The target was anthranilate phosphoribosyltransferase from Cyanophyceae.

Target sequence: MQSGTPTHSMPLEELIEQILNSHSITRDEEHRLVSALSGSIAMDEDLQAAIQRIFYGMRHGLLNVVD

Starting minibinder sequence: SPSNYKIIARMDVTKSDGKTYDLMVVIPEEAYENGDLEGAKIVALNEDGEIVFNKSYEDFDDSVRDILKSIDWSDDDTADISEEAAEVILAAAQ

Structure prediction before any mutation:
């Protein structure tokens, strides 16, 4: 039995890249990141580090929180 | 399918040792719609953005549960957690 879902096509990874490239994050996008962190599903280390970087940026004023 | 969580309360907390945390009370959207506080979780991030705490309601003692019950989450706005309540929650996380 095989999983057919490739990890590099996940919407979360694309969202993270867009946030980091634009230096902006919306409240809805923040809620999606919080949902990912709060869930019980294991997340690979690269995704966790990227999310950590986004929260670091929000805390230190490196990202513009909009809407 | 994975649950979407709402942030129902949030607070930046600085402990007496100078360390700071982004403390969030989150709840799955279905539990929010049903008023089911027992679906809630507490998530805390340190100043580097790392998760240092992620516990479910069932794992908390009565003092933390009473604080969670006192949160006014009757609309879509994120509630503030009092500094005193946040300190109790973070102490329980240790």
């Amino acid at each position: 039995m095989q999983s057919g879902t490739p990890t590099h096509s996940m919407p979360l990874e694309e969202l993270i890249e867009q946030i980091l490239n634009s230096h902006s994050i919306t409240r809805d996008e923040e809620h999606r990141l919080v949902s990912a962190l709060s869930g019980s599903i294991a997340m690979d280390e690269d995704l966790q580090a990227a999310i950590q970087r986004i929260f670091y940026g929000m805390r230190h004023g490196l990202l513009n929180v909009v809407d | 399918s994975p649950s979407n969580y709402k942030i129902i309360a949030r607070m930046d907390v600085t402990k007496s040792d100078g360390k700071t945390y982004d403390l969030m009370v989150v709840i799955p959207e279905e539990a929010y719609e049903n008023g089911d506080l027992e679906g809630a979780k507490i998530v805390a991030l340190n100043e580097d953005g790392e998760i240092v705490f992620n516990k479910s309601y069932e794992d908390f003692d009565d003092s933390v549960r009473d604080i969670l019950k006192s949160i006014d989450w009757s609309d879509d706005d994120t509630a503030d957690i009092s500094e005193e309540a946040a300190e109790v929650i973070l102490a329980a996380a240790q």

Every structure and binding outcome here was predicted by computation, not measured.

The first step was V26L/E50N. On the binder's second strand, Val26 had grazed target Val34 and Ser38, while loop residue Glu50 rested against target Gln52. The variant was predicted to be a far poorer binder than the starting design, which remained the running best. It could not be placed reliably on the target, so no contacts explained the loss.

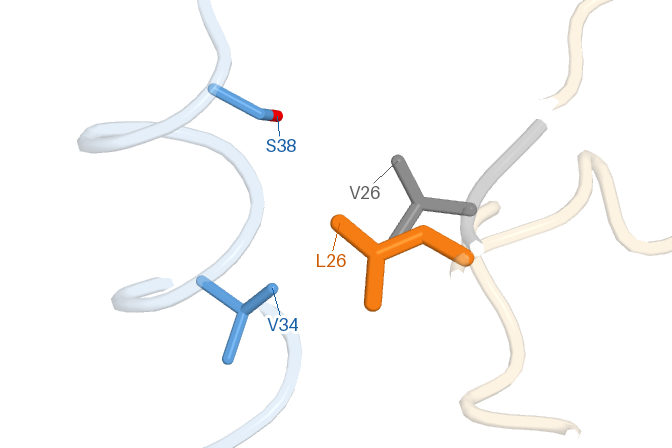
V26L beside target Val34 and Ser38, with the old side chain gray, the new one orange and target residues blue. Each close-up shows one of several predicted models, with close polar atoms joined by dashes; the text follows the consensus of the predictions, so the two can differ.

Next came Y5H/L45R. Binder Tyr5, on the first strand, had lain against target Ser35 and Ser38, with a backbone hydrogen bond to Ser35; Leu45, on the third, met target Phe55. Predicted affinity fell steeply, and the pair was dropped. No dependable complex emerged. A charged arginine may have suited the greasy Phe55 contact poorly, though shrinking Tyr5 could also have mattered.

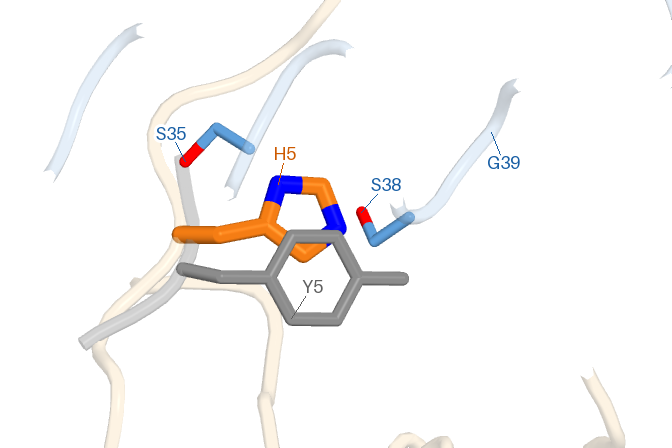
Y5H with target Ser35, Ser38 and Gly39.

N4Y/E50K changed two binder loops, where Asn4 had only brushed target Ser35 and Glu50 had leaned on target Gln52. This variant was expected to bind more tightly and became the running best. Tyr4 lay against target His8, His31 and Arg32 and hydrogen-bonded to His31, while Lys50 kept the Gln52 contact. Tyrosine offers both a broad ring and a hydroxyl, making it the likelier contributor, although it was not tested alone.

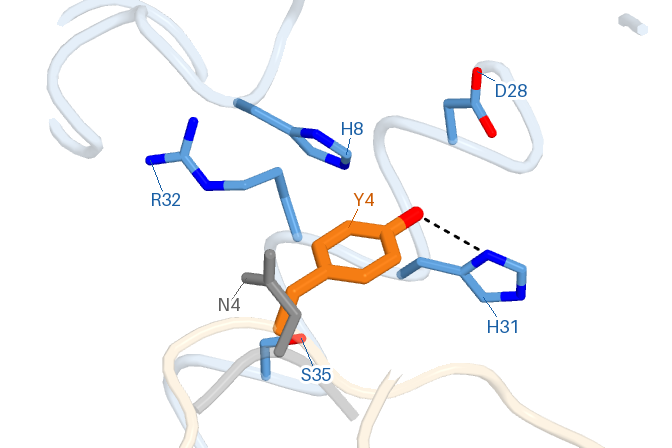
N4Y among target His8, Asp28, His31, Arg32 and Ser35.

Before D12E/I51L, first-strand Asp12 had formed a salt bridge with target Arg59, and loop residue Ile51 had touched target Leu37. Bearing both substitutions, the binder was computed to bind more strongly, and both were carried forward. Glu12 and Leu51 kept the same partners, so the contacts did not explain the gain. Glutamate's extra reach or leucine's different branching may have eased the fit.

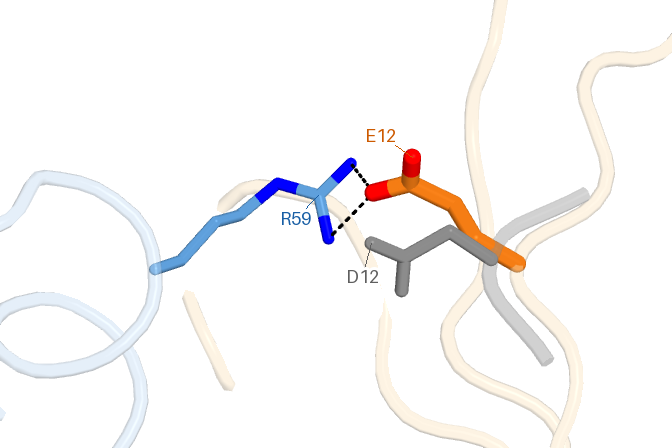
D12E opposite target Arg59.

L45Y/G49S replaced the binder leucine facing target Phe55 and a loop glycine that skimmed target Gln52, Phe55 and Tyr56. The prediction was a much poorer binder than the running best, and neither substitution stayed. The binding arrangement was uncertain. Both residues grew near Phe55, so crowding was plausible, as was the loss of a backbone shape that glycine adopts easily.

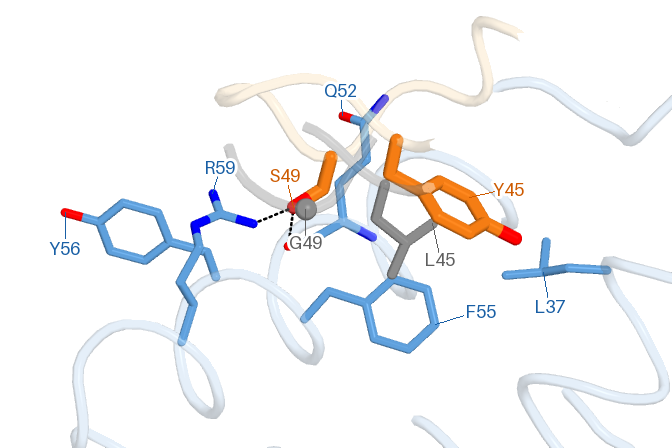
G49S and L45Y with target Leu37, Gln52, Phe55, Tyr56 and Arg59.

In V26I/D76S, binder Val26 had scarcely reached target Val34 and Ser38, and loop residue Asp76 had no lasting target contact. Modelled affinity rose, giving a new running best. Ile26 settled against target Val34, while Ser76 stayed unengaged. Binder Tyr4 now hydrogen-bonded to target Asp28 and His31, although binder Tyr5 lost its contact with target Ser38, and Asn54 its hydrogen bond to target Leu37. Isoleucine's extra carbon probably filled a small gap. Leucine, equally large, had fared badly alongside E50N, so shape may have mattered too.

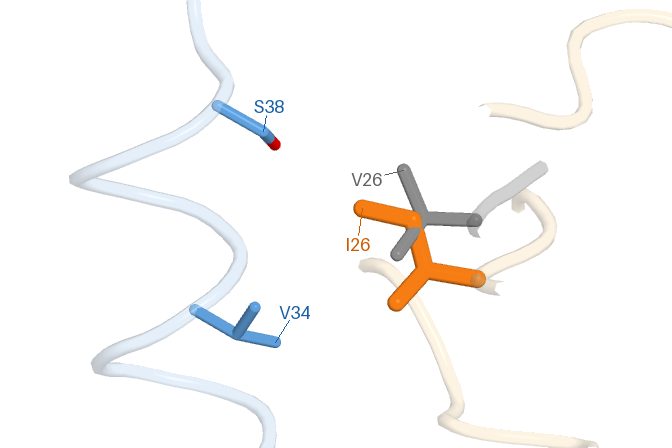
V26I next to target Val34 and Ser38.

K6R/K41V altered two binder lysines: first-strand Lys6 had rested on target His31, and third-strand Lys41 had hydrogen-bonded to the backbone of target Ser38. The variant was expected to bind about as tightly as the running best and was not adopted. Arg6 kept the His31 contact. Binder Val41, Tyr5 and Ile26 gathered around target Ser38, and Val43 met target Leu37, but Ile7 lost a backbone hydrogen bond to target His31. Closer packing may have offset the lost hydrogen bonds.

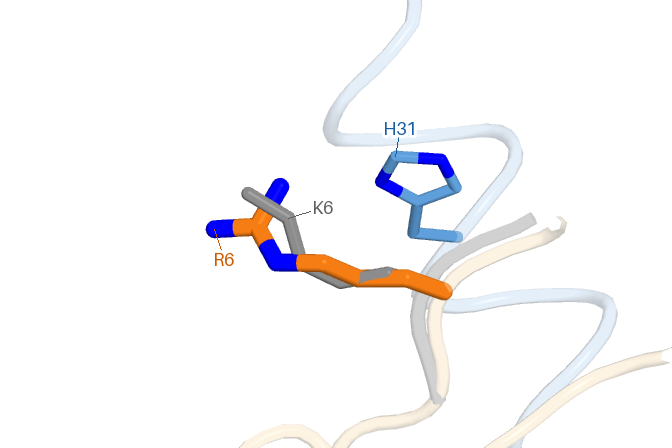
K6R alongside target His31.

Y4N/K41S removed the binder tyrosine spanning target Asp28, His31 and Arg32, along with the lysine bonded to target Ser38. With these substitutions, the binder was predicted to bind far less strongly and was discarded. Asn4 merely grazed target Ser35, and Ser41 found no regular partner. Binder Lys6 and Ile7 also lost contacts in the target's His31 and Val34 patch, suggesting that the tyrosine had helped seat the first strand.

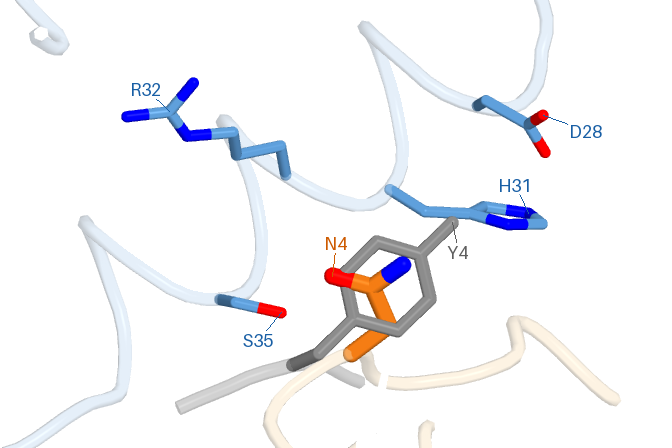
Y4N with target Asp28, His31, Arg32 and Ser35.

E29D/K41V changed Glu29, in the binder's first helix and without a steady target partner, and again Lys41, the hydrogen-bond donor to target Ser38. The result was a poorer predicted binder, leaving the running best in place. Asp29 remained unengaged, and Val41 only brushed Ser38. Binder Tyr4 lost packing against target Asp28, and Ile7 its backbone bond to target His31. Here valine perhaps sat too loosely to repay the lysine's lost bond.

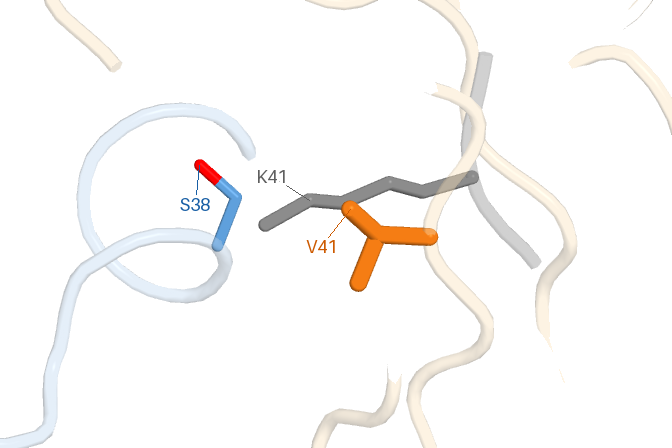
K41V near target Ser38.

Y4V/I7N changed both the binder's Tyr4, with its hydrogen bonds to target Asp28 and His31, and Ile7, which had nestled among target Glu30, His31 and Val34. Computed affinity dropped sharply, and the pair was rejected. Val4 hardly reached His31, and Asn7 only skimmed Glu30 and His31. Valine probably could not cover the ring's footprint, while polar asparagine was a poor match for Val34.

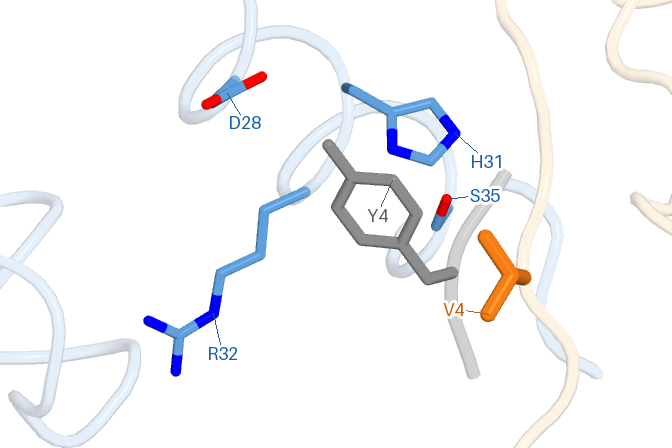
Y4V facing target Asp28, His31, Arg32 and Ser35.

K6R/E83K revisited the binder lysine on target His31 and reversed the charge of Glu83, a third-helix residue lacking stable target contact. The variant was expected to bind roughly as tightly as the running best, which was retained. Arg6 still lay on His31, and Lys83 gained no partner. As with K6R/K41V, either long, positive side chain seemed acceptable at position 6.

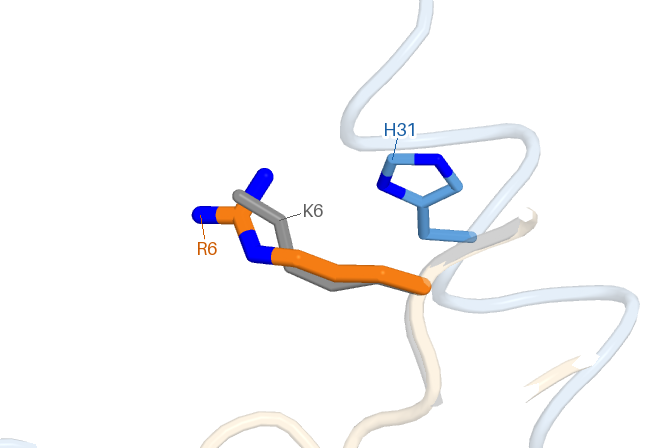
K6R and target His31.

I7F/Y21Q exchanged binder Ile7, which had sat against target Glu30, His31 and Val34, and second-strand Tyr21, which had only just reached target Arg59. Bearing these substitutions, the binder was predicted to bind far less strongly than the running best, and neither was kept. The complex was too uncertain to reveal new contacts. Phenylalanine is hydrophobic like isoleucine, but its rigid ring may not have fitted the same space; losing Tyr21 could also have unsettled the binder's own fold.

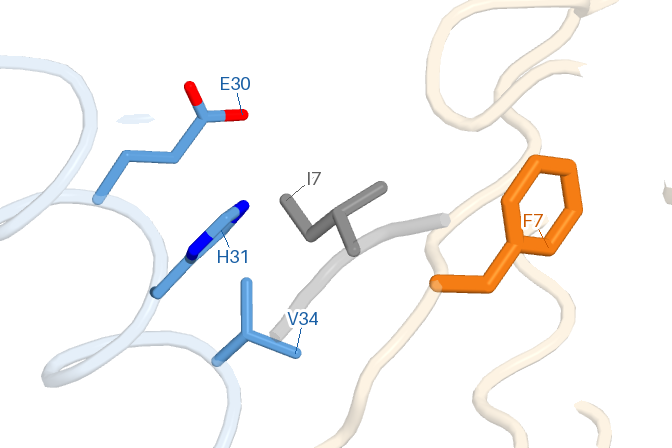
I7F among target Glu30, His31 and Val34.

Before K6Q/E47Y, binder Lys6 had leaned on target His31, and loop residue Glu47 had lightly touched target Tyr56, Arg59 and His60. Modelled affinity moved downward, and the pair was set aside. Tyr47 packed against His60, but Gln6 made only glancing contact with His31, and binder Tyr4 lost packing against target Asp28. The new aromatic contact apparently did not compensate for loosening around His31.

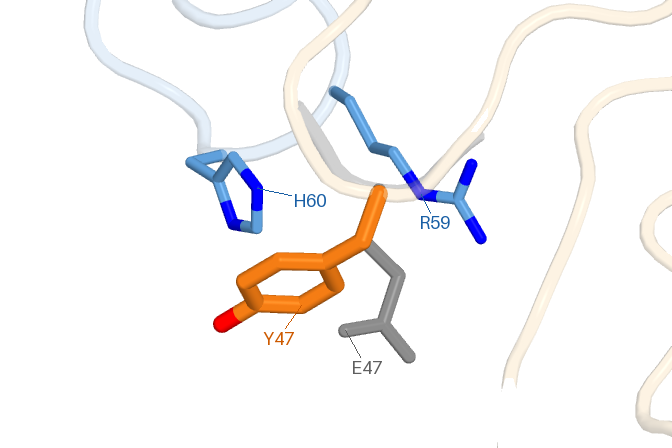
E47Y beside target Arg59 and His60.

I7D/D48N replaced the binder isoleucine against target Glu30, His31 and Val34, and a loop aspartate with a backbone hydrogen bond to target Gln52. This gave a far poorer predicted binder than the running best and was not kept. Asn48 preserved the backbone bond, but Asp7 had no lasting contact, and binder Tyr4 lost its hydrogen bonds to target Asp28 and His31. A carboxylate is costly to bury, and here it was probably also repelled by target Glu30.

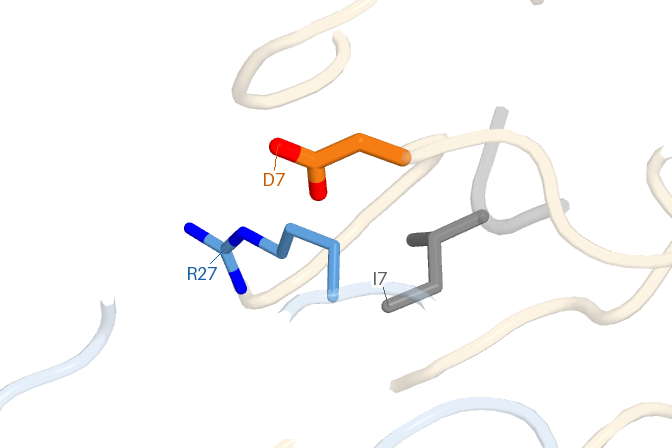
I7D with target Arg27, the old binder laid onto the new pose.

S3V/Y4R changed neighbouring binder loop residues: Ser3 had grazed target Ser35, and Tyr4 had covered target Asp28, His31 and Arg32. The variant was expected to bind less tightly, so the running best stood. Val3 still only grazed Ser35. Arg4 formed a salt bridge with Asp28, but binder Lys6 lost its packing on His31, and Ile7 its backbone bond there. A charge pair seemed an incomplete replacement for the ring's broad contact.

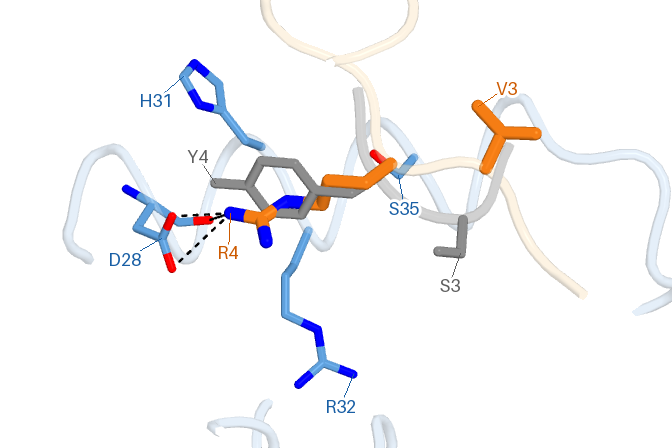
Y4R and S3V with target Asp28, His31, Arg32 and Ser35.

In M11K/K41V, the binder's first-strand Met11 had no regular target partner, while Lys41 bonded to the backbone of target Ser38. Bearing these substitutions, the binder was predicted to bind more strongly and became the running best. Lys11 stayed unengaged, binder Val41, Tyr5 and Ile26 closed around target Ser38, and Val43 met target Leu37. Similar packing had brought no gain with K6R, and K41V had fared worse with E29D. Lys11 may therefore have helped indirectly, but the contacts did not show how.

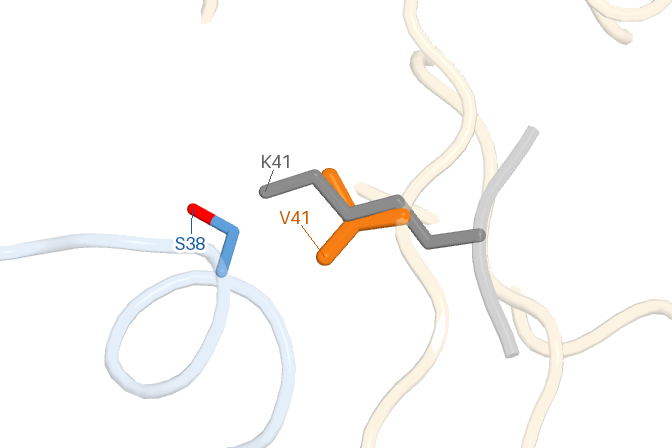
K41V opposite target Ser38.

Y4R/V41Y exchanged binder Tyr4, then engaging target His8, Asp28, His31 and Arg32, and Val41, seated against target Ser38. Predicted affinity plunged, and both substitutions were dropped. No trustworthy placement was found. Arg4 had appeared in a milder loss with S3V, so a bulky ring at position 41 may have added crowding.

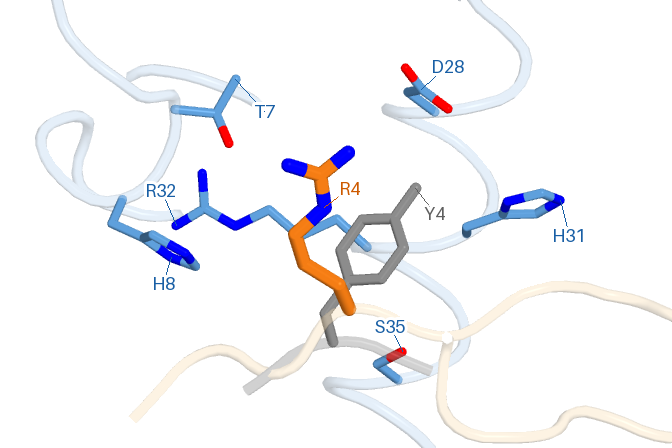
Y4R among target Thr7, His8, Asp28, His31, Arg32 and Ser35.

E12D/L45A shortened the binder residues paired with target Arg59 and Phe55, respectively. The variant was computed to be a much poorer binder than the running best and was rejected. Asp12 kept the salt bridge, but Ala45 lost Phe55 and only brushed Arg59. Binder Met24 also lost its packing on target Val34, as did Ile26 and Val41 on target Ser38, despite new hydrogen bonds to target Arg59 and His60. Since aspartate had served in the starting design, losing leucine's hydrophobic bulk was the likelier cause.

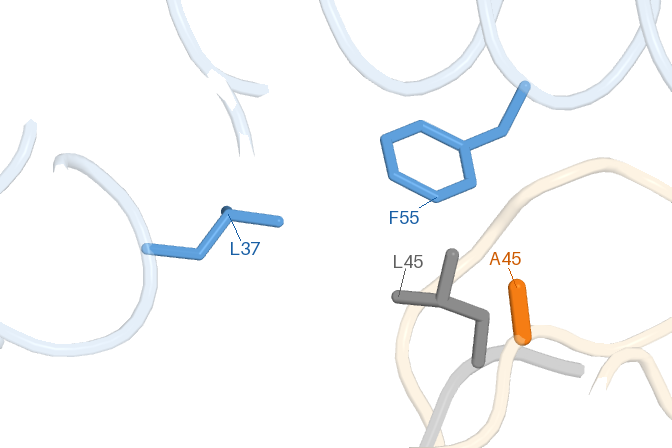
L45A with target Leu37 and Phe55.

Y4N/I7H replaced two binder residues that shared target His31, with Tyr4 also reaching target His8, Asp28 and Arg32, and Ile7 target Glu30 and Val34. The variant was expected to bind far less tightly and was not carried forward. Neither new residue held a steady contact. The binder shifted, bringing its Ile8 onto His31 as its Tyr5 and Lys6 lost contacts, which suggested that the replaced pair had held the first strand in position.

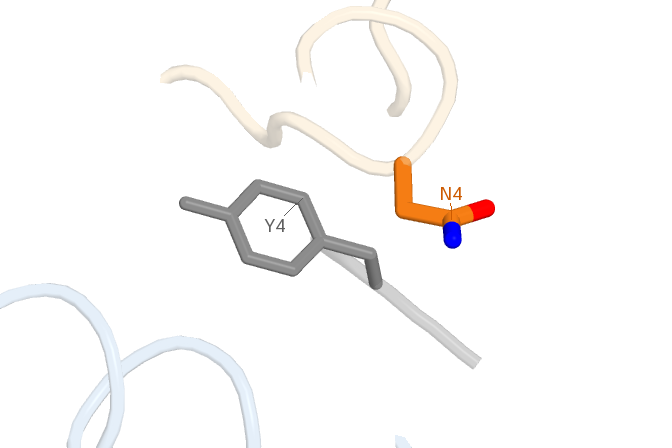
Y4N with the old binder laid onto the new pose and no target residue close enough to draw.

The best design overall came from the M11K/K41V step and carried N4Y/M11K/D12E/V26I/K41V/E50K/I51L/D76S. It had a confidently modelled interface and was predicted to bind far better than the start.

Final sequence: SPSYYKIIARKEVTKSDGKTYDLMVIIPEEAYENGDLEGAVIVALNEDGKLVFNKSYEDFDDSVRDILKSIDWSDSDTADISEEAAEVILAAAQ

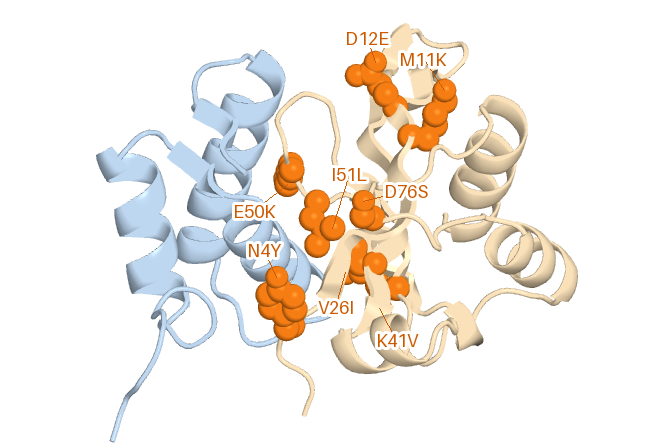
The whole final complex, with the target pale blue, the binder pale orange and side chains that differ from the start as orange spheres.

Against this target, the predictions favored tyrosine at binder position 4, supplying a ring and hydrogen bonds around target Asp28, His31 and Arg32, supported by lysine or arginine at 6. They favored medium-sized aliphatic side chains on the target's hydrophobic residues: binder Ile7 and Ile26 on Val34, Val43 and Leu51 on Leu37, and Leu45 on Phe55. Compact valine at 41 suited target Ser38, though its value depended on the accompanying substitution. Complementary charges completed the interface, with binder Glu12 facing target Arg59 and binder Arg10, never varied, facing target Glu30.

The predictions disfavored variants that gave up Tyr4, put polar, charged or aromatic residues at 7, placed tyrosine at 41, or made position 45 tiny, charged or aromatic. Because substitutions always came in pairs, these preferences remained inferences, best supported at positions 4, 7 and 45, where several different replacements pointed the same way.